The binder covered an exposed β-strand edge of dynein light chain Tctex-type 1 from Colpodellida, together with a helix on one side and a largely hydrophobic sheet face on the other.

Target sequence: MTASFSSLKEPTNRIVKQTLDSVLGNVSYSPKEVQNWVDTVSQAILDKMQDLSDGFKYVVTATILQRSNAGFHLSTTCYWDYNHDGSVTFRWENKSMHAIVTVLGIAI

Starting 67-residue minibinder: MSEEELEEFLKNMFQQAKENAEKGETVAFKVAYSGGESAVVVVPPDDEEEEEEIEYILKALRKLLQH

Folding the sequences together gives this model.
């Protein structure tokens, strides 16, 4: 049975949002902690994706940056739903920081 | 997805992180993937160390795509 990443996009968005809310929702940006936060977030999302479906290889990228008045630029290329592969990008923020997560699913 | 598409994506994400860091902010960027390996890039790093870290990530991801 062949699986397509398109069927995982909604639960993937939910996993990413819930993970970011849990890890970052009640903290303020800290340069000392930010490396630990990207590690925690990316690993937790990867683990949850593998529990969701073992029919894909996953790549998770996570970026955390301090929020400022200068703003920031982010653009992503959506990797296509082609040969059952796909991706989800989620942008998150609170009062002190932005986080951007992309999950790529590469069908096995 | 081809190796070339994945490589372009990662280089683009890293370049965007670097541009955001040049606004005076510390940026953390992490790549994690199936198989348990991952890399962390904190920008702005030294340019030479930056290039080595990117190449390490790309080599690891090429192996992921072969499997």

Binder residues 28–34 paired with that edge through backbone hydrogen bonds, while two binder helices lay against the sheet. All structures were modelled, and each effect on binding came from a calculation rather than an experiment. Each variant was compared with the parent sequence, the best design up to that point. Residues belong to the binder unless marked as the target's.

## Variant 1

Met1→Gln, Phe9→Asn, Val31→Ser and Tyr33→Phe were together predicted to be severely damaging. No reliable binding pose emerged. Phe9 had rested on target Tyr79, Thr102 and Leu104, and Val31 on target Thr61, so small polar replacements probably removed useful hydrophobic packing.

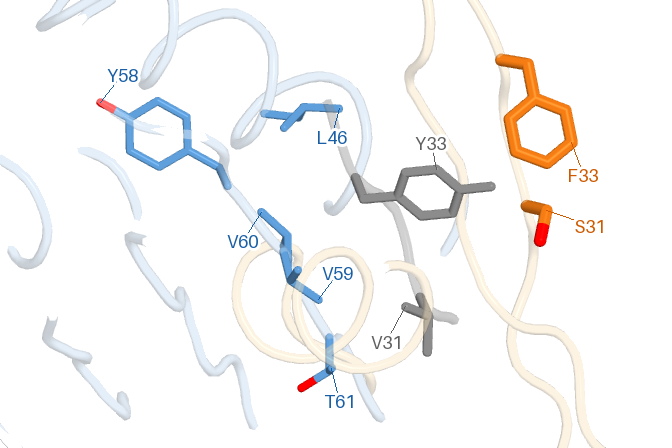
Tyr33→Phe and Val31→Ser are overlaid on the parent pose near target Val59 and Thr61, with old side chains gray, new ones orange and target residues blue. Each close-up shows one of several predicted models, with close polar atoms joined by dashes; only those that persist from model to model count as bonds in the text.

## Variant 2

Combining Glu8→Leu, Ala28→Leu, Leu64→Val and Leu65→Val was predicted to be damaging. Leu28 added contact with target Gln35, but Val65 no longer reached target Ile106. Valine retains leucine's hydrophobicity with less reach, which may have mattered here.

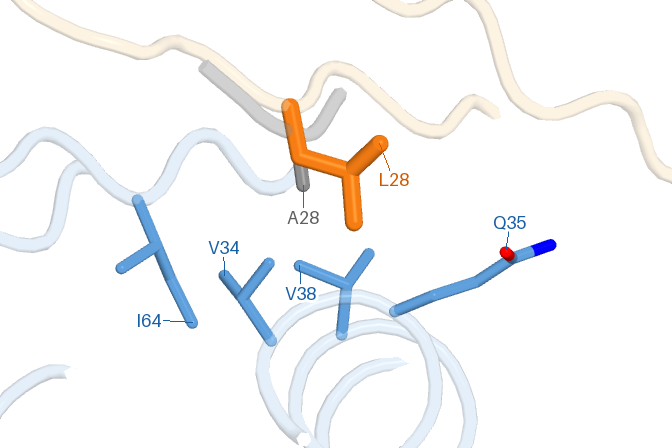
Ala28→Leu is shown beside target Val34, Gln35 and Val38.

## Variant 3

Tyr33→Phe with His67→Asn was predicted to be strongly advantageous, and both entered the parent sequence. Phe33 still lay against target Val59, and the backbone at 67 still hydrogen-bonded to target Lys57. Leu65 gained a backbone bond to that lysine, and Val40 met target Gln35. Removing a hydroxyl from hydrophobic surroundings may have helped, but neither replacement was tested alone.

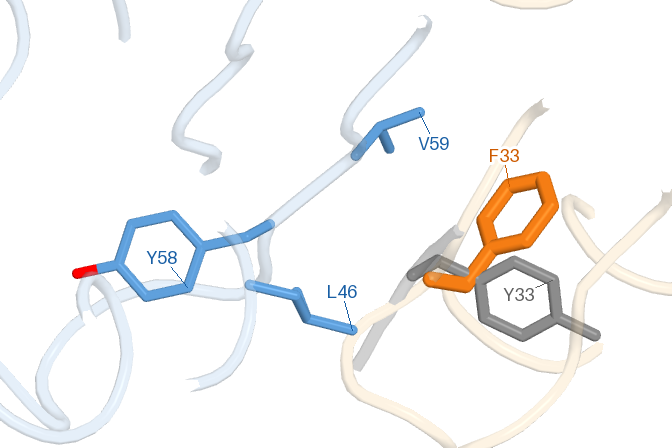
Tyr33→Phe is shown near target Leu46, Tyr58 and Val59.

## Variant 4

The set Val40→Ser, Glu50→Leu, Lys59→Glu and Asn67→Ser was predicted to be damaging. Ser40 gave up packing against target Gln35, and Ser67 lost the bond to target Lys57. These losses offered the simplest explanation, since positions 50 and 59 made no lasting target contact.

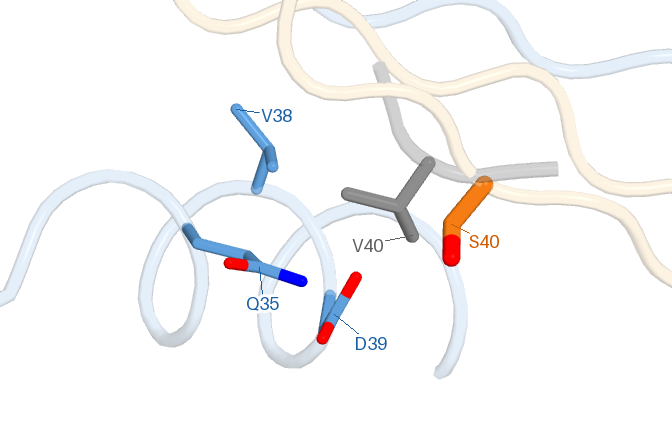
Val40→Ser appears with target Gln35, Val38 and Asp39.

## Variant 5

Phe29→Asn, Val31→His, Phe33→Tyr and Leu64→Glu were predicted to be highly damaging. The binder could not be placed with confidence. Side chains alternate along a strand, so 29, 31 and 33 had formed one hydrophobic row over target Thr61 and Val59, which added polarity probably disrupted.

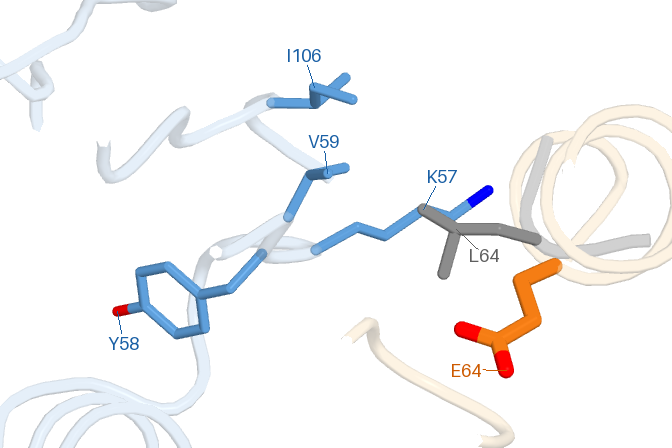
Leu64→Glu is overlaid on the parent pose near target Lys57 and Val59.

## Variant 6

The predicted effect of Met13→Val, Gln16→Trp, Lys30→Arg and Leu65→Trp was severely damaging. Trp16 found new packing, and Arg30 added hydrogen bonds to the target helix. However, Gln16 and Asn20 had bonded to the backbone of target Ser75 and His73, and these links vanished, as did those from positions 65 and 67 to target Lys57. The bulky tryptophans may have displaced their neighbours.

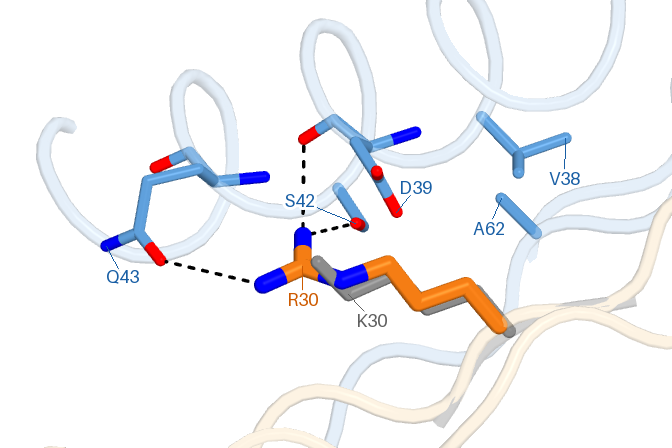
Lys30→Arg is shown against target Asp39, Ser42 and Gln43.

## Variant 7

Phe9→Ile, Phe29→Tyr, Val42→Ala and Asn67→Lys were predicted to be very damaging. Ile9 touched target Trp80 instead of target Thr102 and Leu104, while positions 42 and 67 lost their partners. Isoleucine, though hydrophobic, may have been too short to replace the ring on the sheet.

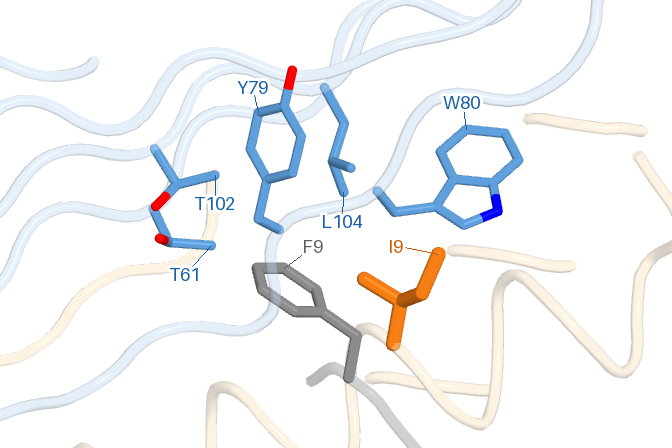
Phe9→Ile appears among target Trp80, Thr102 and Leu104.

## Variant 8

Pairing Ala32→Arg with Leu65→Ala was predicted to be strongly damaging. Arg32 gained a salt bridge to target Asp39 and several hydrogen bonds, but Ala65 lost target Ile106 and Lys57. Polar contacts require shedding bound water, so they may not have repaid the lost packing.

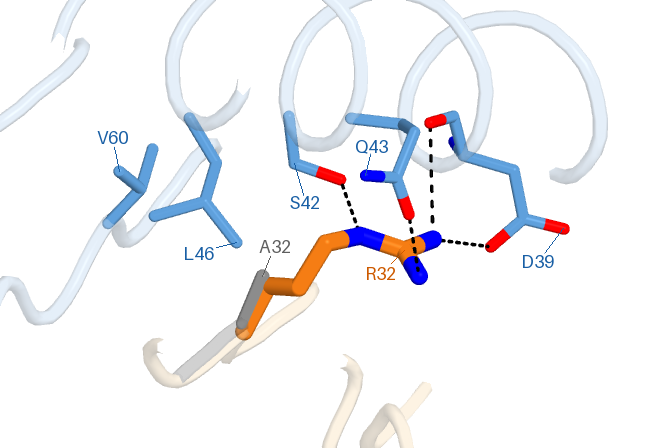
Ala32→Arg is shown with target Asp39, Ser42, Gln43 and Leu46.

## Variant 9

Gln16→Leu and Ser34→Thr were predicted to be damaging. Thr34 preserved the hydrogen bonds to target Tyr58. Leu16 packed against target His73 and Leu74 but, lacking an amide, could not bond to the backbone of target Ser75, a plausible cost. Leu65 also lost its bond to target Lys57.

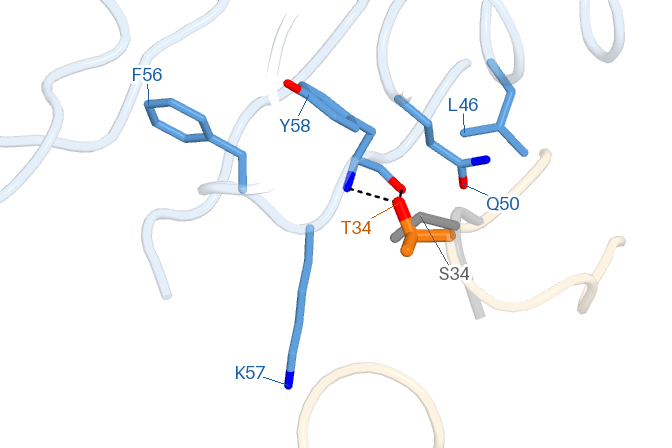
Ser34→Thr appears beside target Lys57 and Tyr58.

## Variant 10

Together, Phe33→Tyr and Leu64→Glu were predicted to be severely damaging. Tyr33 stayed on target Val59, and Glu64 formed a salt bridge with target Lys57. That lysine, however, lost its bonds to the binder backbone at 64, 65 and 67. Either this exchange or the restored hydroxyl could have been responsible.

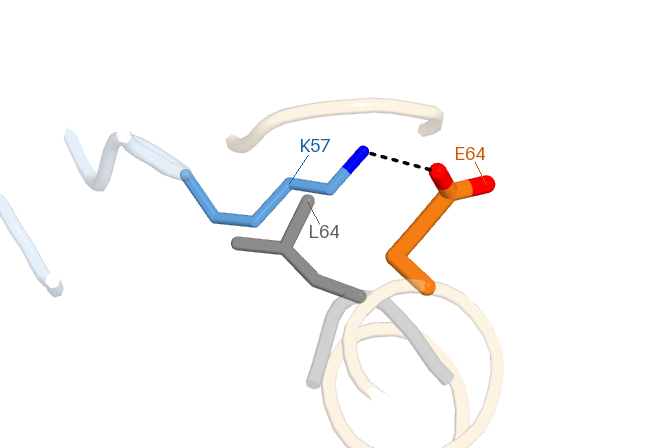
Leu64→Glu is shown at target Lys57, with the parent overlaid on the new pose.

## Variant 11

Phe9→Tyr, Leu10→Lys, Ala28→Ile and Val42→Ala were predicted to be highly damaging. No dependable pose was available to explain why. Phe9 and Leu10 had faced the target sheet, where a hydroxyl and a charge may have been costly to bury.

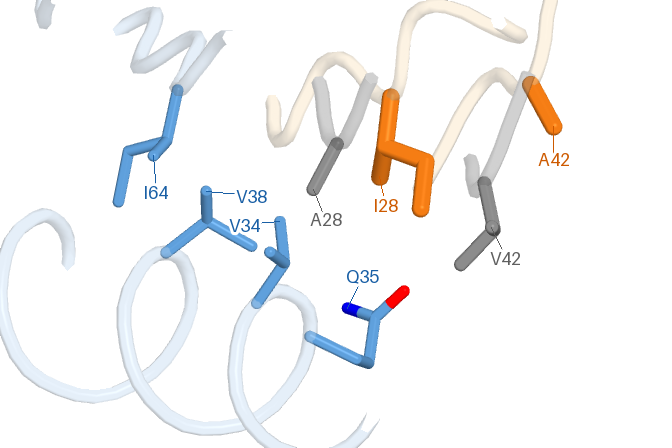
Ala28→Ile and Val42→Ala appear near target Val34, Gln35 and Val38.

## Variant 12

The pair Gln16→Met and Phe33→Trp was predicted to be damaging. Met16 kept contact with target Leu74 but lost the bond to target Ser75. Trp33 reached no partner beyond target Val59, and Leu65 lost its bond to target Lys57. The larger ring apparently did not offset these losses.

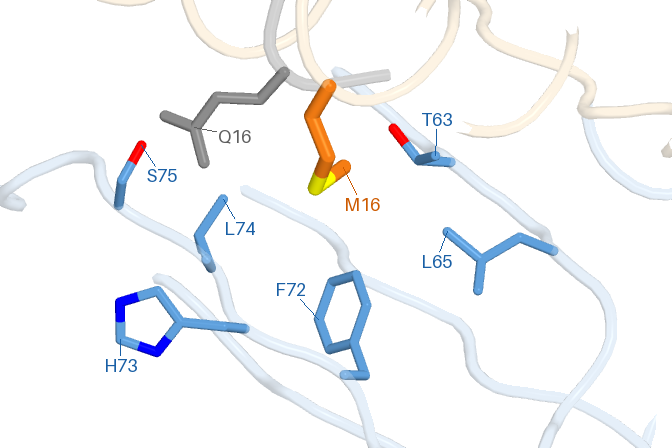
Gln16→Met is shown near target Leu74 and Ser75.

## Variant 13

Gln16→Val with Val42→Ser was predicted to be very damaging. The new side chains only grazed target Leu74 and Gln35, respectively, and Asn20 lost contacts with target Leu65 and His73. The binder seemed to have loosened on both sides of the paired strand.

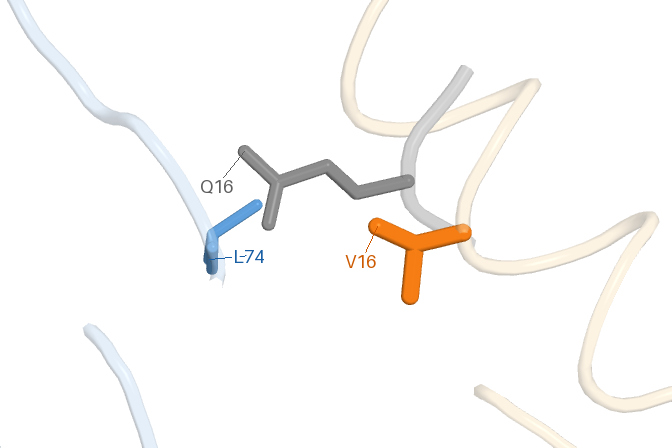
Gln16→Val is shown by target Leu74, with the parent overlaid on the new pose.

## Variant 14

Met13→Ile, Lys23→Phe, Ala28→Tyr and Val40→Ser were predicted to be tolerated, with essentially no change, and were not carried forward. Ile13 settled on target Thr61 and Thr102, Phe23 met target His73, and Ser40 hydrogen-bonded to target Gln35 and Asp39. Tyr28 exchanged target Val38 for Gln35. Contacts lost by Glu25, Thr26 and Lys30 may have cancelled the gains.

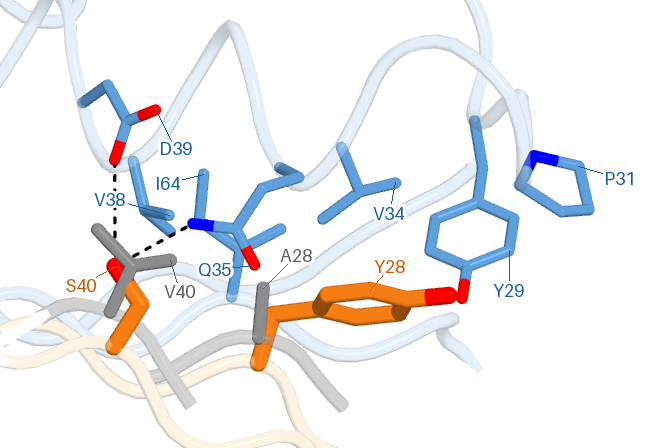
Ala28→Tyr and Val40→Ser appear along target Val34, Gln35 and Asp39.

## Variant 15

Introducing Lys23→Arg, Thr26→Phe, Lys30→Arg and Ala32→Phe was predicted to be strongly damaging. Phe26 added packing against target Tyr29 and Val34, and Phe32 against target Asp39, Ser42 and Gln43, while Val40 left target Gln35. The contacts did not readily explain so large a penalty, though crowding against the target helix was possible.

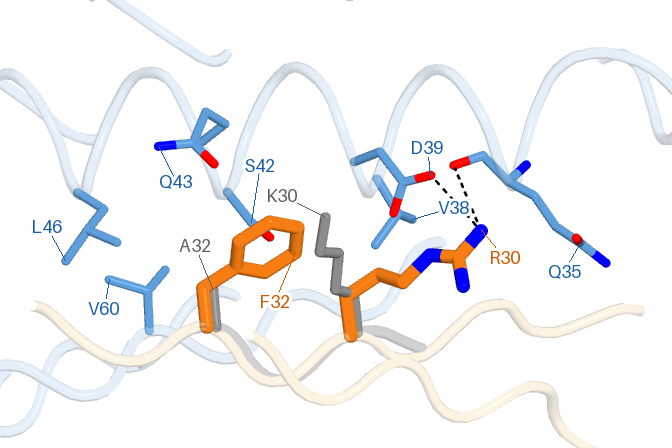
Lys30→Arg and Ala32→Phe are shown against target Asp39, Ser42 and Gln43.

## Variant 16

Asn20→Leu, Ala28→Tyr, Lys30→Gly and Ser38→Arg were predicted to be advantageous, and all four joined the parent sequence. Gly30 kept its backbone pairing with target Ala62 but surrendered the salt bridge to target Asp39. Arg38, on the binder's second strand, took over that bridge and hydrogen-bonded to target Gln43.

Leu20 retained packing against target Leu65 and Phe72, suitable partners for a hydrophobic side chain, and Tyr28 lay on target Val34 and Gln35. The bonds to target His73 and Ser75 disappeared, so neither seemed indispensable. No single replacement could be credited.

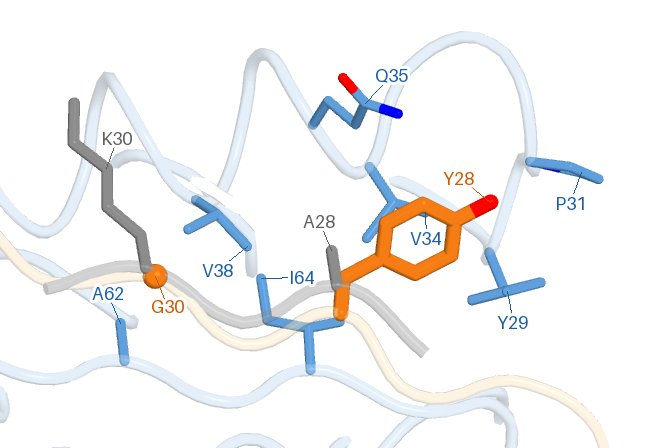
Ala28→Tyr and Lys30→Gly appear with target Val34, Gln35, Val38 and Ala62.

## Variant 17

Met1→Ile, Lys23→Ala, Ala32→Ile and Leu65→Phe were predicted to be severely damaging. Ile32 touched more of the target helix, but Phe65 only brushed target Ile106, and Phe9 lost target Ser87. A branched residue at 32 may have wedged the partners apart, or the ring at 65 may have fitted poorly.

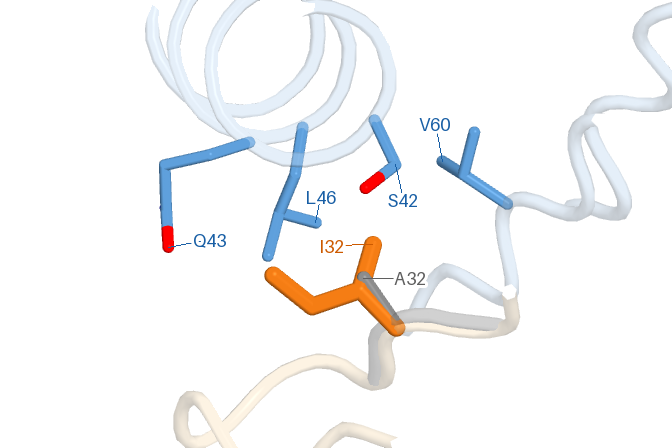
Ala32→Ile is shown among target Ser42, Gln43, Leu46 and Val60.

## What the target wants

Variant 16 was the best design, predicted to be far better than the start. It carried Asn20→Leu, Ala28→Tyr, Lys30→Gly, Tyr33→Phe, Ser38→Arg and His67→Asn.

Final sequence: MSEEELEEFLKNMFQQAKELAEKGETVYFGVAFSGGERAVVVVPPDDEEEEEEIEYILKALRKLLQN

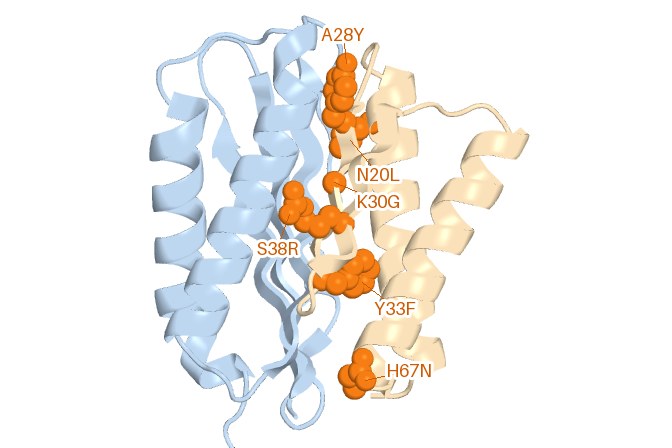
The final complex shows the target in pale blue and the binder in pale orange, with replaced side chains as orange spheres.

Because replacements always came in groups, preferences at single positions remained inferences. The predictions favored a strand paired with target Tyr58, Val60, Ala62 and Ile64, presenting hydrophobic Phe29, Val31 and Phe33 to target Thr61 and Val59. Around it they favored Phe9 on the sheet, leucine at 65 against target Ile106, valines at 40 and 42 near the target helix, and a C-terminal backbone able to bond to target Lys57. Polar Gln16, finally bonded to target Tyr79, fared better than any hydrophobic alternative tried. Target Asp39 accepted a positive partner from either 30 or 38, and there was room for leucine at 20 and tyrosine at 28.

The predictions argued against adding polarity at 9, 29, 31 or 33, enlarging Ala32, resizing Leu65 or placing glutamate at 64. Extra contacts were generally not favored when they came at the expense of these existing ones.